Side-chain swaps in a nanobody against a Sulfolobaceae ribonuclease

The target is a ribonuclease from the archaeal family Sulfolobaceae, or possibly one domain of it. The site is mostly helical, with some strand and loop, and mixes hydrophobic side chains with charged ones.

Target sequence: MECKCLDSDILIDFLRGKEKAVKYIESVRGSSRIVTTVINVFELYYGALKYNKDVEKLDEFLQSVEILPFTVSEAKKAAEIEVDLENRGEVIGLKDVLISSIALNNNCTIVTGNVKHFERIQGVKVENWK

Starting nanobody: QVQLVESGGGLVQAGGSLRLSCVVSGSVPRGPTMGWYRQAPGKQRELVAAIITPDTIYYVDSVKGRFTISKDNAKKTVYLQMNSLKPEDTADYFCNLYNRKYPQKDVWGQGTQVTVSS

Predicted starting complex, target first:
Amino acid sequence: MECKCLDSDILIDFLRGKEKAVKYIESVRGSSRIVTTVINVFELYYGALKYNKDVEKLDEFLQSVEILPFTVSEAKKAAEIEVDLENRGEVIGLKDVLISSIALNNNCTIVTGNVKHFERIQGVKVENWK
Amino acid sequence: QVQLVESGGGLVQAGGSLRLSCVVSGSVPRGPTMGWYRQAPGKQRELVAAIITPDTIYYVDSVKGRFTISKDNAKKTVYLQMNSLKPEDTADYFCNLYNRKYPQKDVWGQGTQVTVSS
């Protein structure tokens, strides 16, 4: 079963009921394992807290989503990614490096509208949901 | 164990109304999306309406303004009010409790048939 790792943008739009996000998730629910990362969870909570949104609603939603952890194994992978990017003279935000380390270690395709954030990371599979 | 039982389907003339009910039995976990799906003969099952969170409701474009999903927590019942029905709304309608984390806890009702005559 394929693994689809949802980036924050699709999760945010899904929580807003946006058609494209809802249709993407419906299109893969029967054929794919759907996950997100603890890094994305941080981003969702940060946004909810910063803009005074209902955190309890987010707590409840996340009980029905598989959340992949960031462990020592992901830390090692993230360091390898960062060194590779530096050796190629490329700059990618730390958040995206951490997300990619988790997705790579779990053999997941990252689902994001921000394909450019991830396309320079070697080995990462990326799918646009928009 | 959660079970879903739909009711309220039937034969109705175009322009008419029906109200579908989905009674939820057992202990309902928090977080899963409650939704109504439909499947016309020879077609894939499609999402019609969903309560994604208590404050967020999705409708497929073809039913916006005509269908309303709602929930009565006291009765453990999810409703689909269908107004201004069209022949293309003819389908089996299914209630679903979608758990993205635990696919084995994804729960479907048996369905209720809606037939809209022209």

Residues are numbered sequentially along each chain, not by an antibody scheme. Nothing here is measured: every structure and effect is a computed prediction. Each mutant makes one swap in the incumbent, the best binder so far, and is compared with it.

1. Q: What does T53Q do in CDR2, where threonine rests against target K57? A: The predicted effect is negative. Glutamine leaves K57 for target L15 and hydrogen-bonds to its backbone. Despite the new bond, the longer side chain probably fits less well.

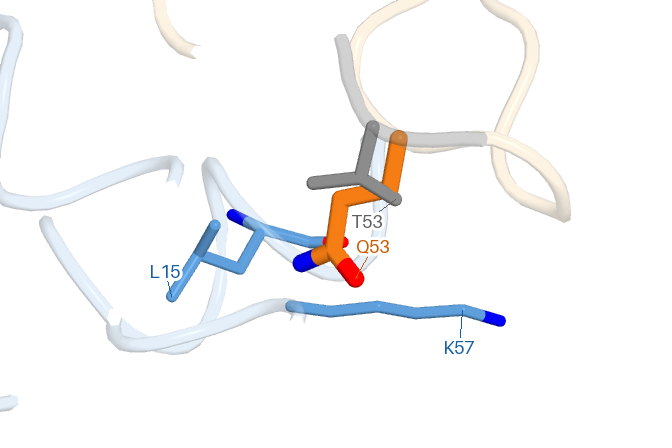
T53Q near target L15 and K57, with the old side chain gray, the new one orange and target residues blue. The close-ups each come from a single predicted structure, whose polar contacts are dashed; only those that persist from model to model count as bonds in the text.

2. Q: Binder Y58, also in CDR2, lies against target E19 and V22. How does Y58L fare? A: It has a strongly negative predicted effect. The mutant cannot be placed reliably on the target, so its contacts are unknown. Leucine may be a poor substitute for a flat ring.

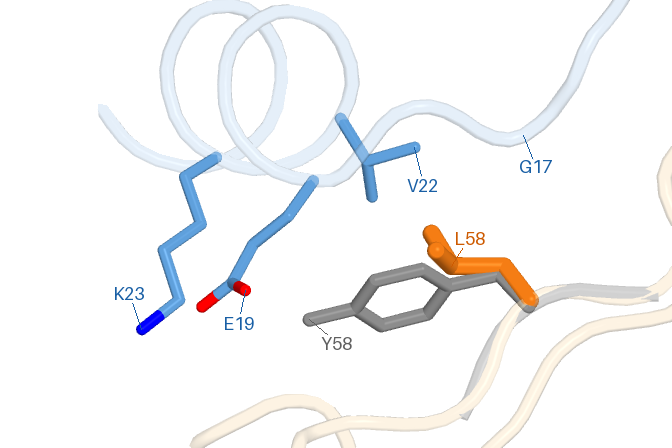
Y58L laid onto the incumbent's pose, with target G17, E19, V22 and K23.

3. Q: In CDR3, R100 contacts target F61 and S64, hydrogen-bonding to the serine. What follows from R100D? A: The predicted effect is strongly negative. Aspartate keeps the backbone bond to S64 and touches target I34, but sits near target E66, while binder R30 loses its salt bridge to target E60. Repulsion and a charge in nonpolar surroundings are likely costs.

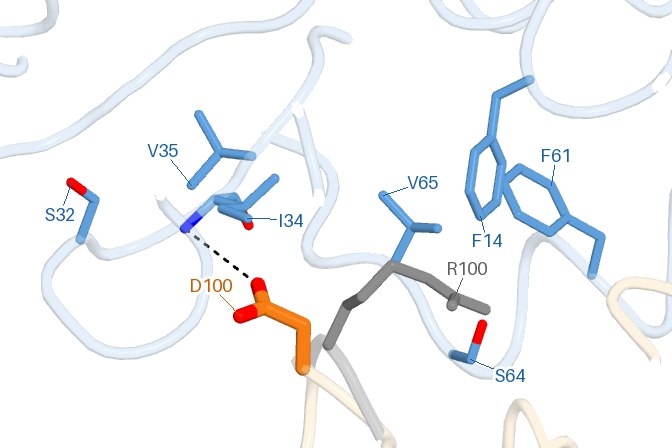
R100D among target F14, I34, F61, S64 and V65.

4. Q: What about I52L, at the CDR2 residue that leans on target F14? A: Here the predicted effect is negative. Leucine still meets F14, while binder R100 shifts from target F61 to F14. Since the two side chains are isomers, shape probably matters.

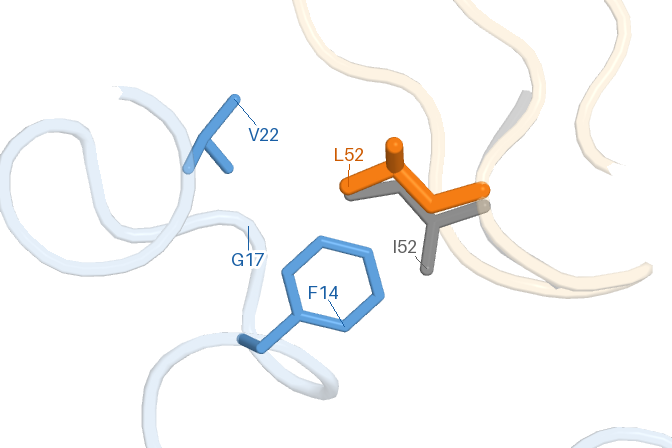
I52L beside target F14, G17 and V22.

5. Q: What happens when Y58N replaces the ring on target E19 and V22 with an amide? A: A large negative effect is predicted. Asparagine hydrogen-bonds to the backbone of target G17 and keeps V22, but leaves E19. The bond apparently cannot repay the lost ring surface.

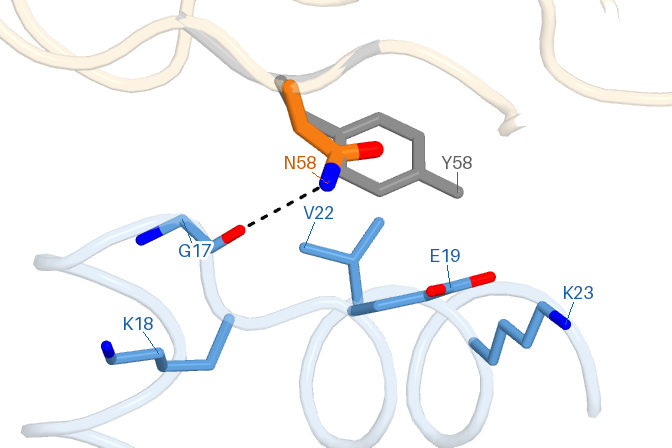
Y58N with target G17, E19 and V22.

6. Q: In CDR1, G31 hydrogen-bonds through its backbone to target S64. What does G31Q change? A: Its predicted effect is strongly negative. Glutamine contacts target E60, but the S64 bond goes, as does the salt bridge from binder R30 to E60. Adding a side chain may displace the loop.

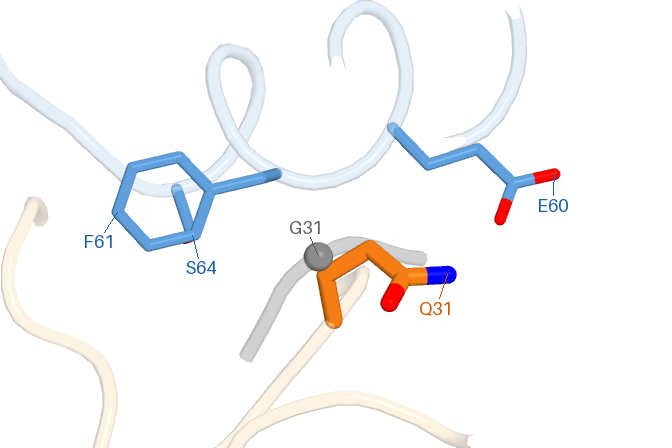
G31Q near target E60, F61 and S64.

7. Q: Y58F removes the hydroxyl from the ring touching target E19 and V22. What is the result? A: The predicted effect is about neutral, and the incumbent stays. Phenylalanine keeps both contacts, suggesting that the ring matters more than its hydroxyl.

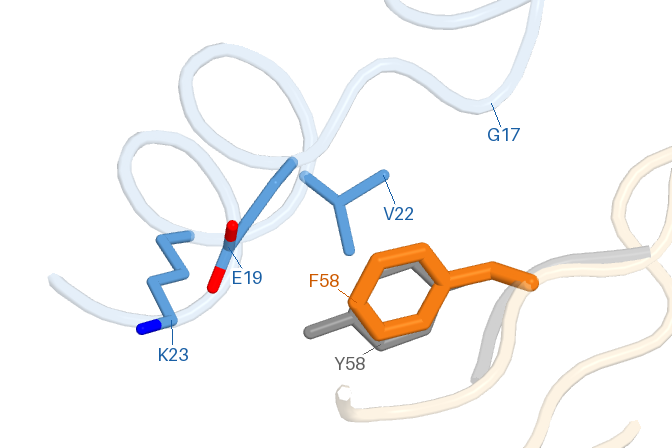
Y58F alongside target G17, E19, V22 and K23.

8. Q: How does R100L fare, replacing the arginine against target F61 and S64? A: The predicted effect is positive, and this mutant becomes the incumbent. Leucine nestles among target I34, F61 and V65 and retains the backbone bond to S64. Binder R30 trades target E60 for a hydrogen bond to Q63, and binder G31 loses its S64 bond. This hydrophobic patch plausibly suits leucine better than either charged residue.

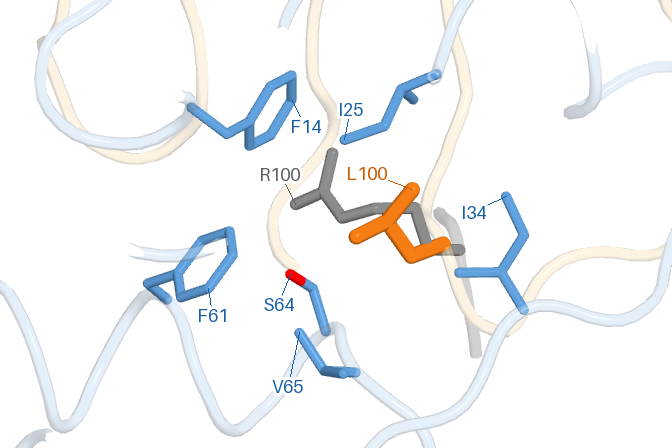
R100L among target F14, I25, I34, F61, S64 and V65.

9. Q: In CDR2, T56 touches target L15 and R16 and hydrogen-bonds to the L15 backbone and to target K57. What does T56S do? A: Essentially no effect is predicted, so threonine stays. Serine bonds to the backbones of target L15, R16 and G17, perhaps offsetting the lost L15 packing and K57 bond.

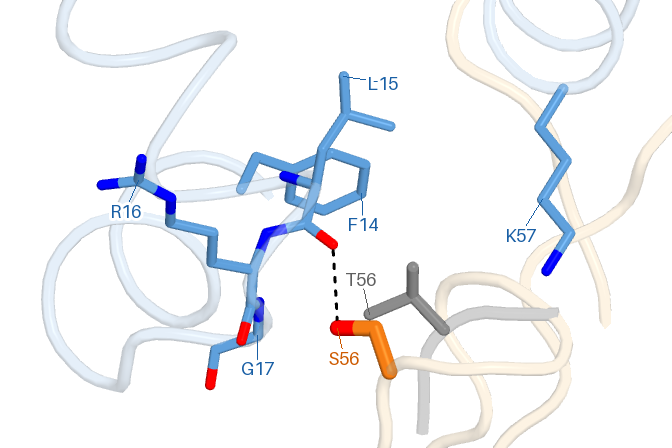
T56S with target L15, R16, G17 and K57.

10. Q: Binder G31 now only grazes target S64. What comes of G31Y? A: The predicted effect is large and negative. Tyrosine merely brushes target E60 and Q63, and binder R30, T53 and P54 all lose contacts. As with glutamine, the bulk seems to unsettle its neighbors.

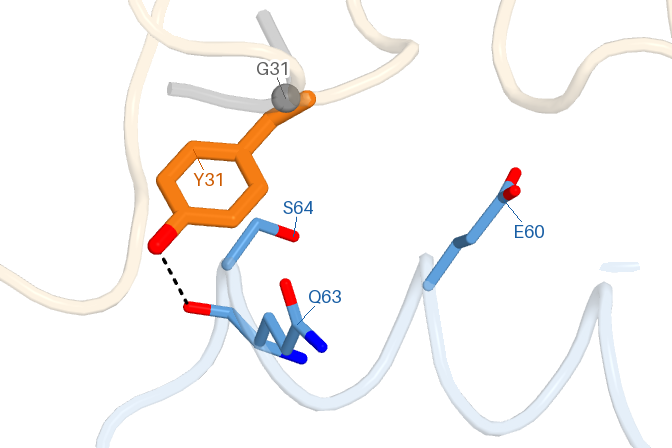
G31Y beside target E60, Q63 and S64.

11. Q: In CDR3, N99 rests on target S64. What happens with N99Y? A: A positive effect is predicted, making R100L+N99Y the incumbent. Tyrosine hardly touches S64, so its own contacts do not explain the gain. The benefit may be indirect: binder R30 regains its salt bridge to target E60, and binder D55 and P103 meet target K57 and M1 respectively, though some hydrogen bonds are lost.

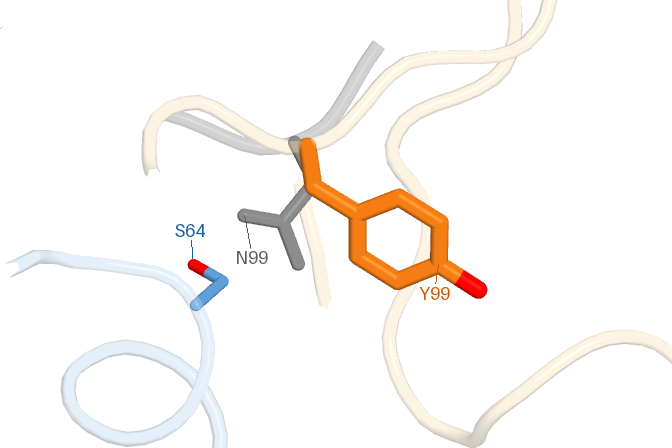
N99Y next to target S64.

12. Q: What if Y58R puts a positive charge where the ring covers target E19 and V22? A: The predicted effect is strongly negative. Arginine keeps both contacts, adds target G17 and forms a salt bridge with E19. These contacts do not explain the drop, but a flexible chain may be unable to stand in for a rigid ring.

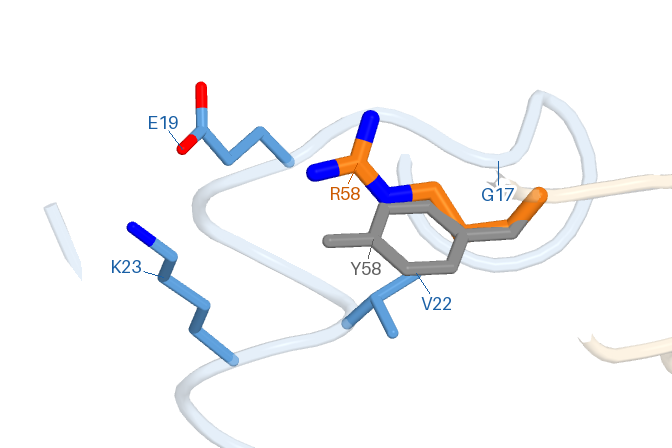
Y58R with target G17, E19, V22 and K23.

13. Q: Y98 in CDR3 lies against target R29. How does Y98W compare? A: Its predicted effect is negative. Tryptophan keeps R29 and also reaches target F14 and I25, while binder P103 leaves target M1. The larger ring may nudge CDR3 out of position.

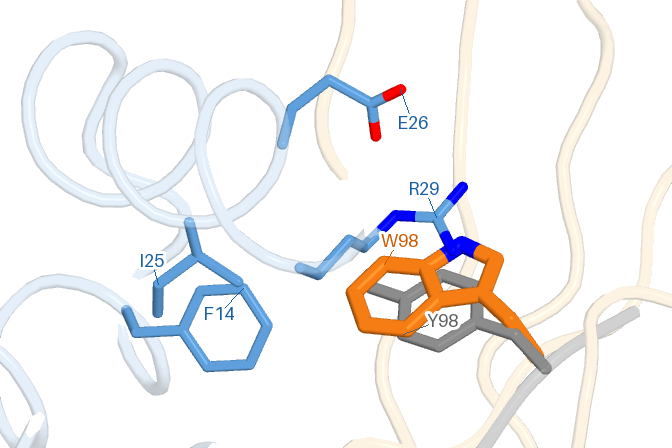
Y98W among target F14, I25, E26 and R29.

14. Q: What does I52V do by shortening the side chain on target F14? A: A negative effect is predicted. Valine still touches F14, so the contacts offer no clear cause. Taken with leucine, this suggests that isoleucine's size and branching both count.

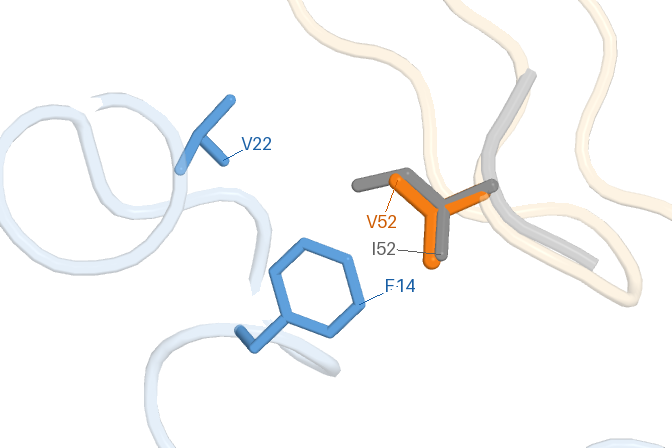
I52V near target F14 and V22.

15. Q: Binder T53 now sits against target F61. What follows from T53D? A: The predicted effect is negative. Aspartate leaves F61 and lies against target E60, where like charges probably repel. Contacts gained elsewhere apparently do not compensate.

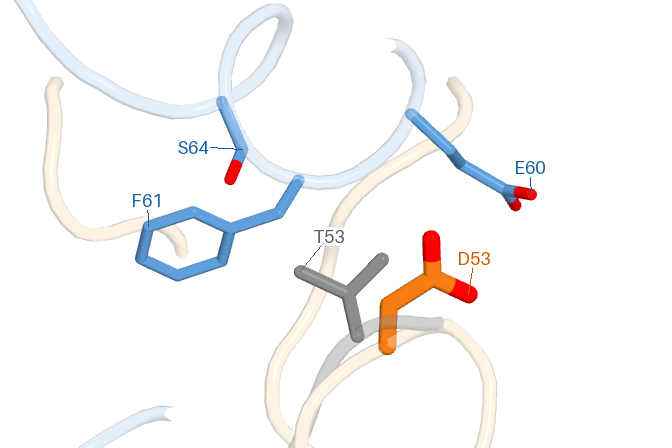
T53D beside target E60, F61 and S64.

16. Q: Y98D exchanges the ring on target R29 for an acid. How does it fare? A: The predicted effect is strongly negative. Aspartate scarcely reaches R29 and forms no salt bridge. It is probably too short to replace a ring lying along the arginine.

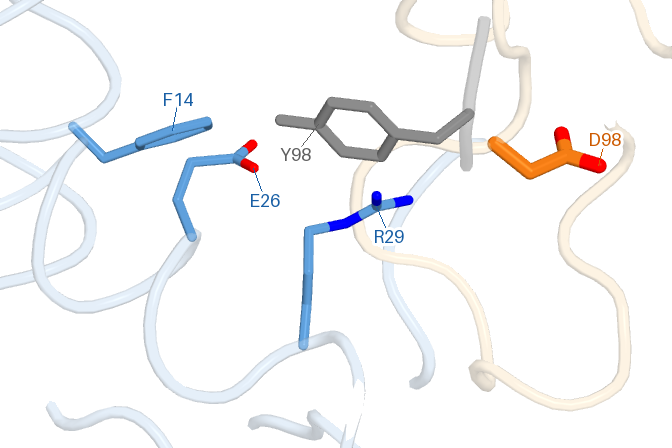
Y98D with target F14, E26 and R29.

17. Q: What does Y58N do in the present incumbent, whose tyrosine still touches target E19 and V22? A: The predicted effect is again negative, though less severe. Asparagine once more bonds to the backbone of target G17 and keeps V22 without E19, pointing to the missing ring.

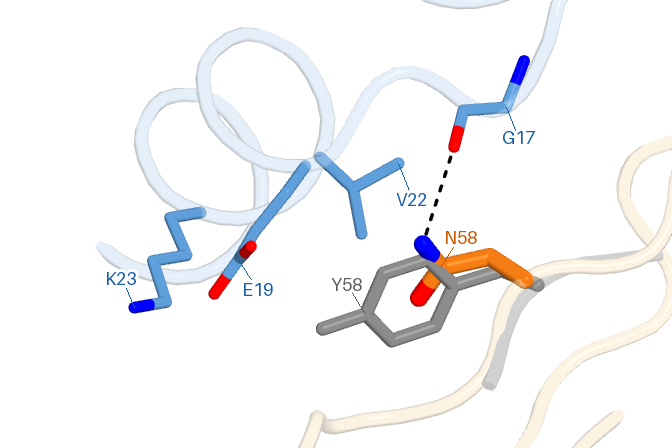
Y58N near target G17, E19, V22 and K23.

18. Q: What happens when Y98R replaces the tyrosine against target R29 with arginine? A: A large negative effect is predicted. The new arginine forms a salt bridge with target E26 but sits close to R29. Repulsion and loss of the ring likely outweigh that pairing.

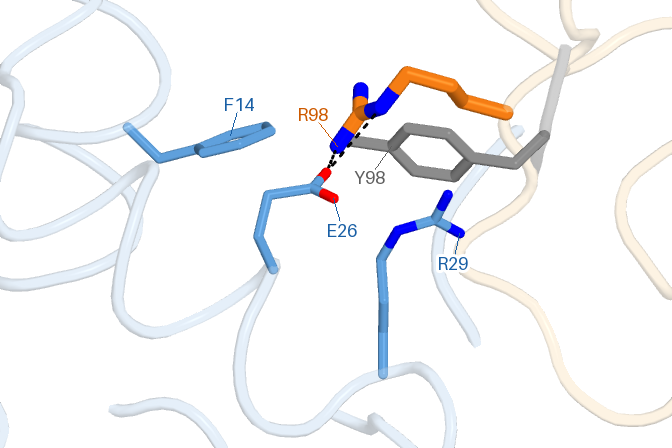
Y98R alongside target F14, E26 and R29.

The best design is R100L+N99Y. Its predicted effect relative to the start is strongly positive, and its interface is modelled with confidence.

Final sequence: QVQLVESGGGLVQAGGSLRLSCVVSGSVPRGPTMGWYRQAPGKQRELVAAIITPDTIYYVDSVKGRFTISKDNAKKTVYLQMNSLKPEDTADYFCNLYYLKYPQKDVWGQGTQVTVSS

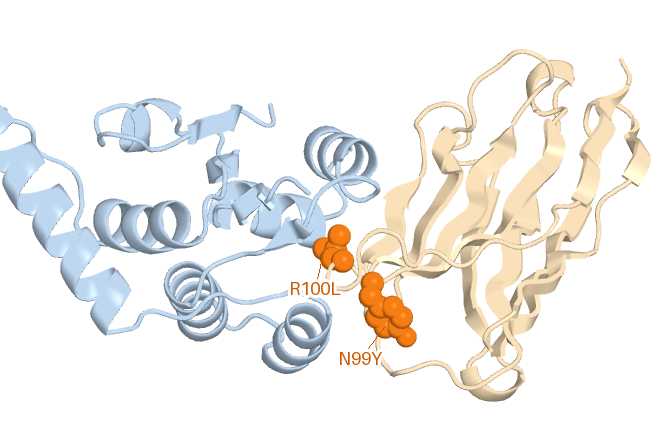
The final complex, with the target pale blue, the binder pale orange and the R100L+N99Y side chains as orange spheres.

The predictions favor a binder with an aromatic ring at 58 against target E19 and V22, isoleucine at 52 on target F14, and tyrosine at 98 along target R29. Threonine is preferred at 53, and either threonine or serine serves at 56, bonding to the target backbone. Leucine at 100 and tyrosine at 99 both help, although neither has a prominent contact in the final model, so part of their benefit may lie in shaping CDR3.

Untested binder residues also carry the modelled interface. R30, D55 and D106 form salt bridges with target E60, K57 and R29 respectively, framework Y37 hydrogen-bonds to target E26 and R29, and binder K101 pairs its backbone with that of target S64.

The predictions disfavor bulk at binder position 31, acids at 53 or 100 near the target's glutamates, and loss of the ring at 58 or 98, even when the replacement gains a hydrogen bond or salt bridge.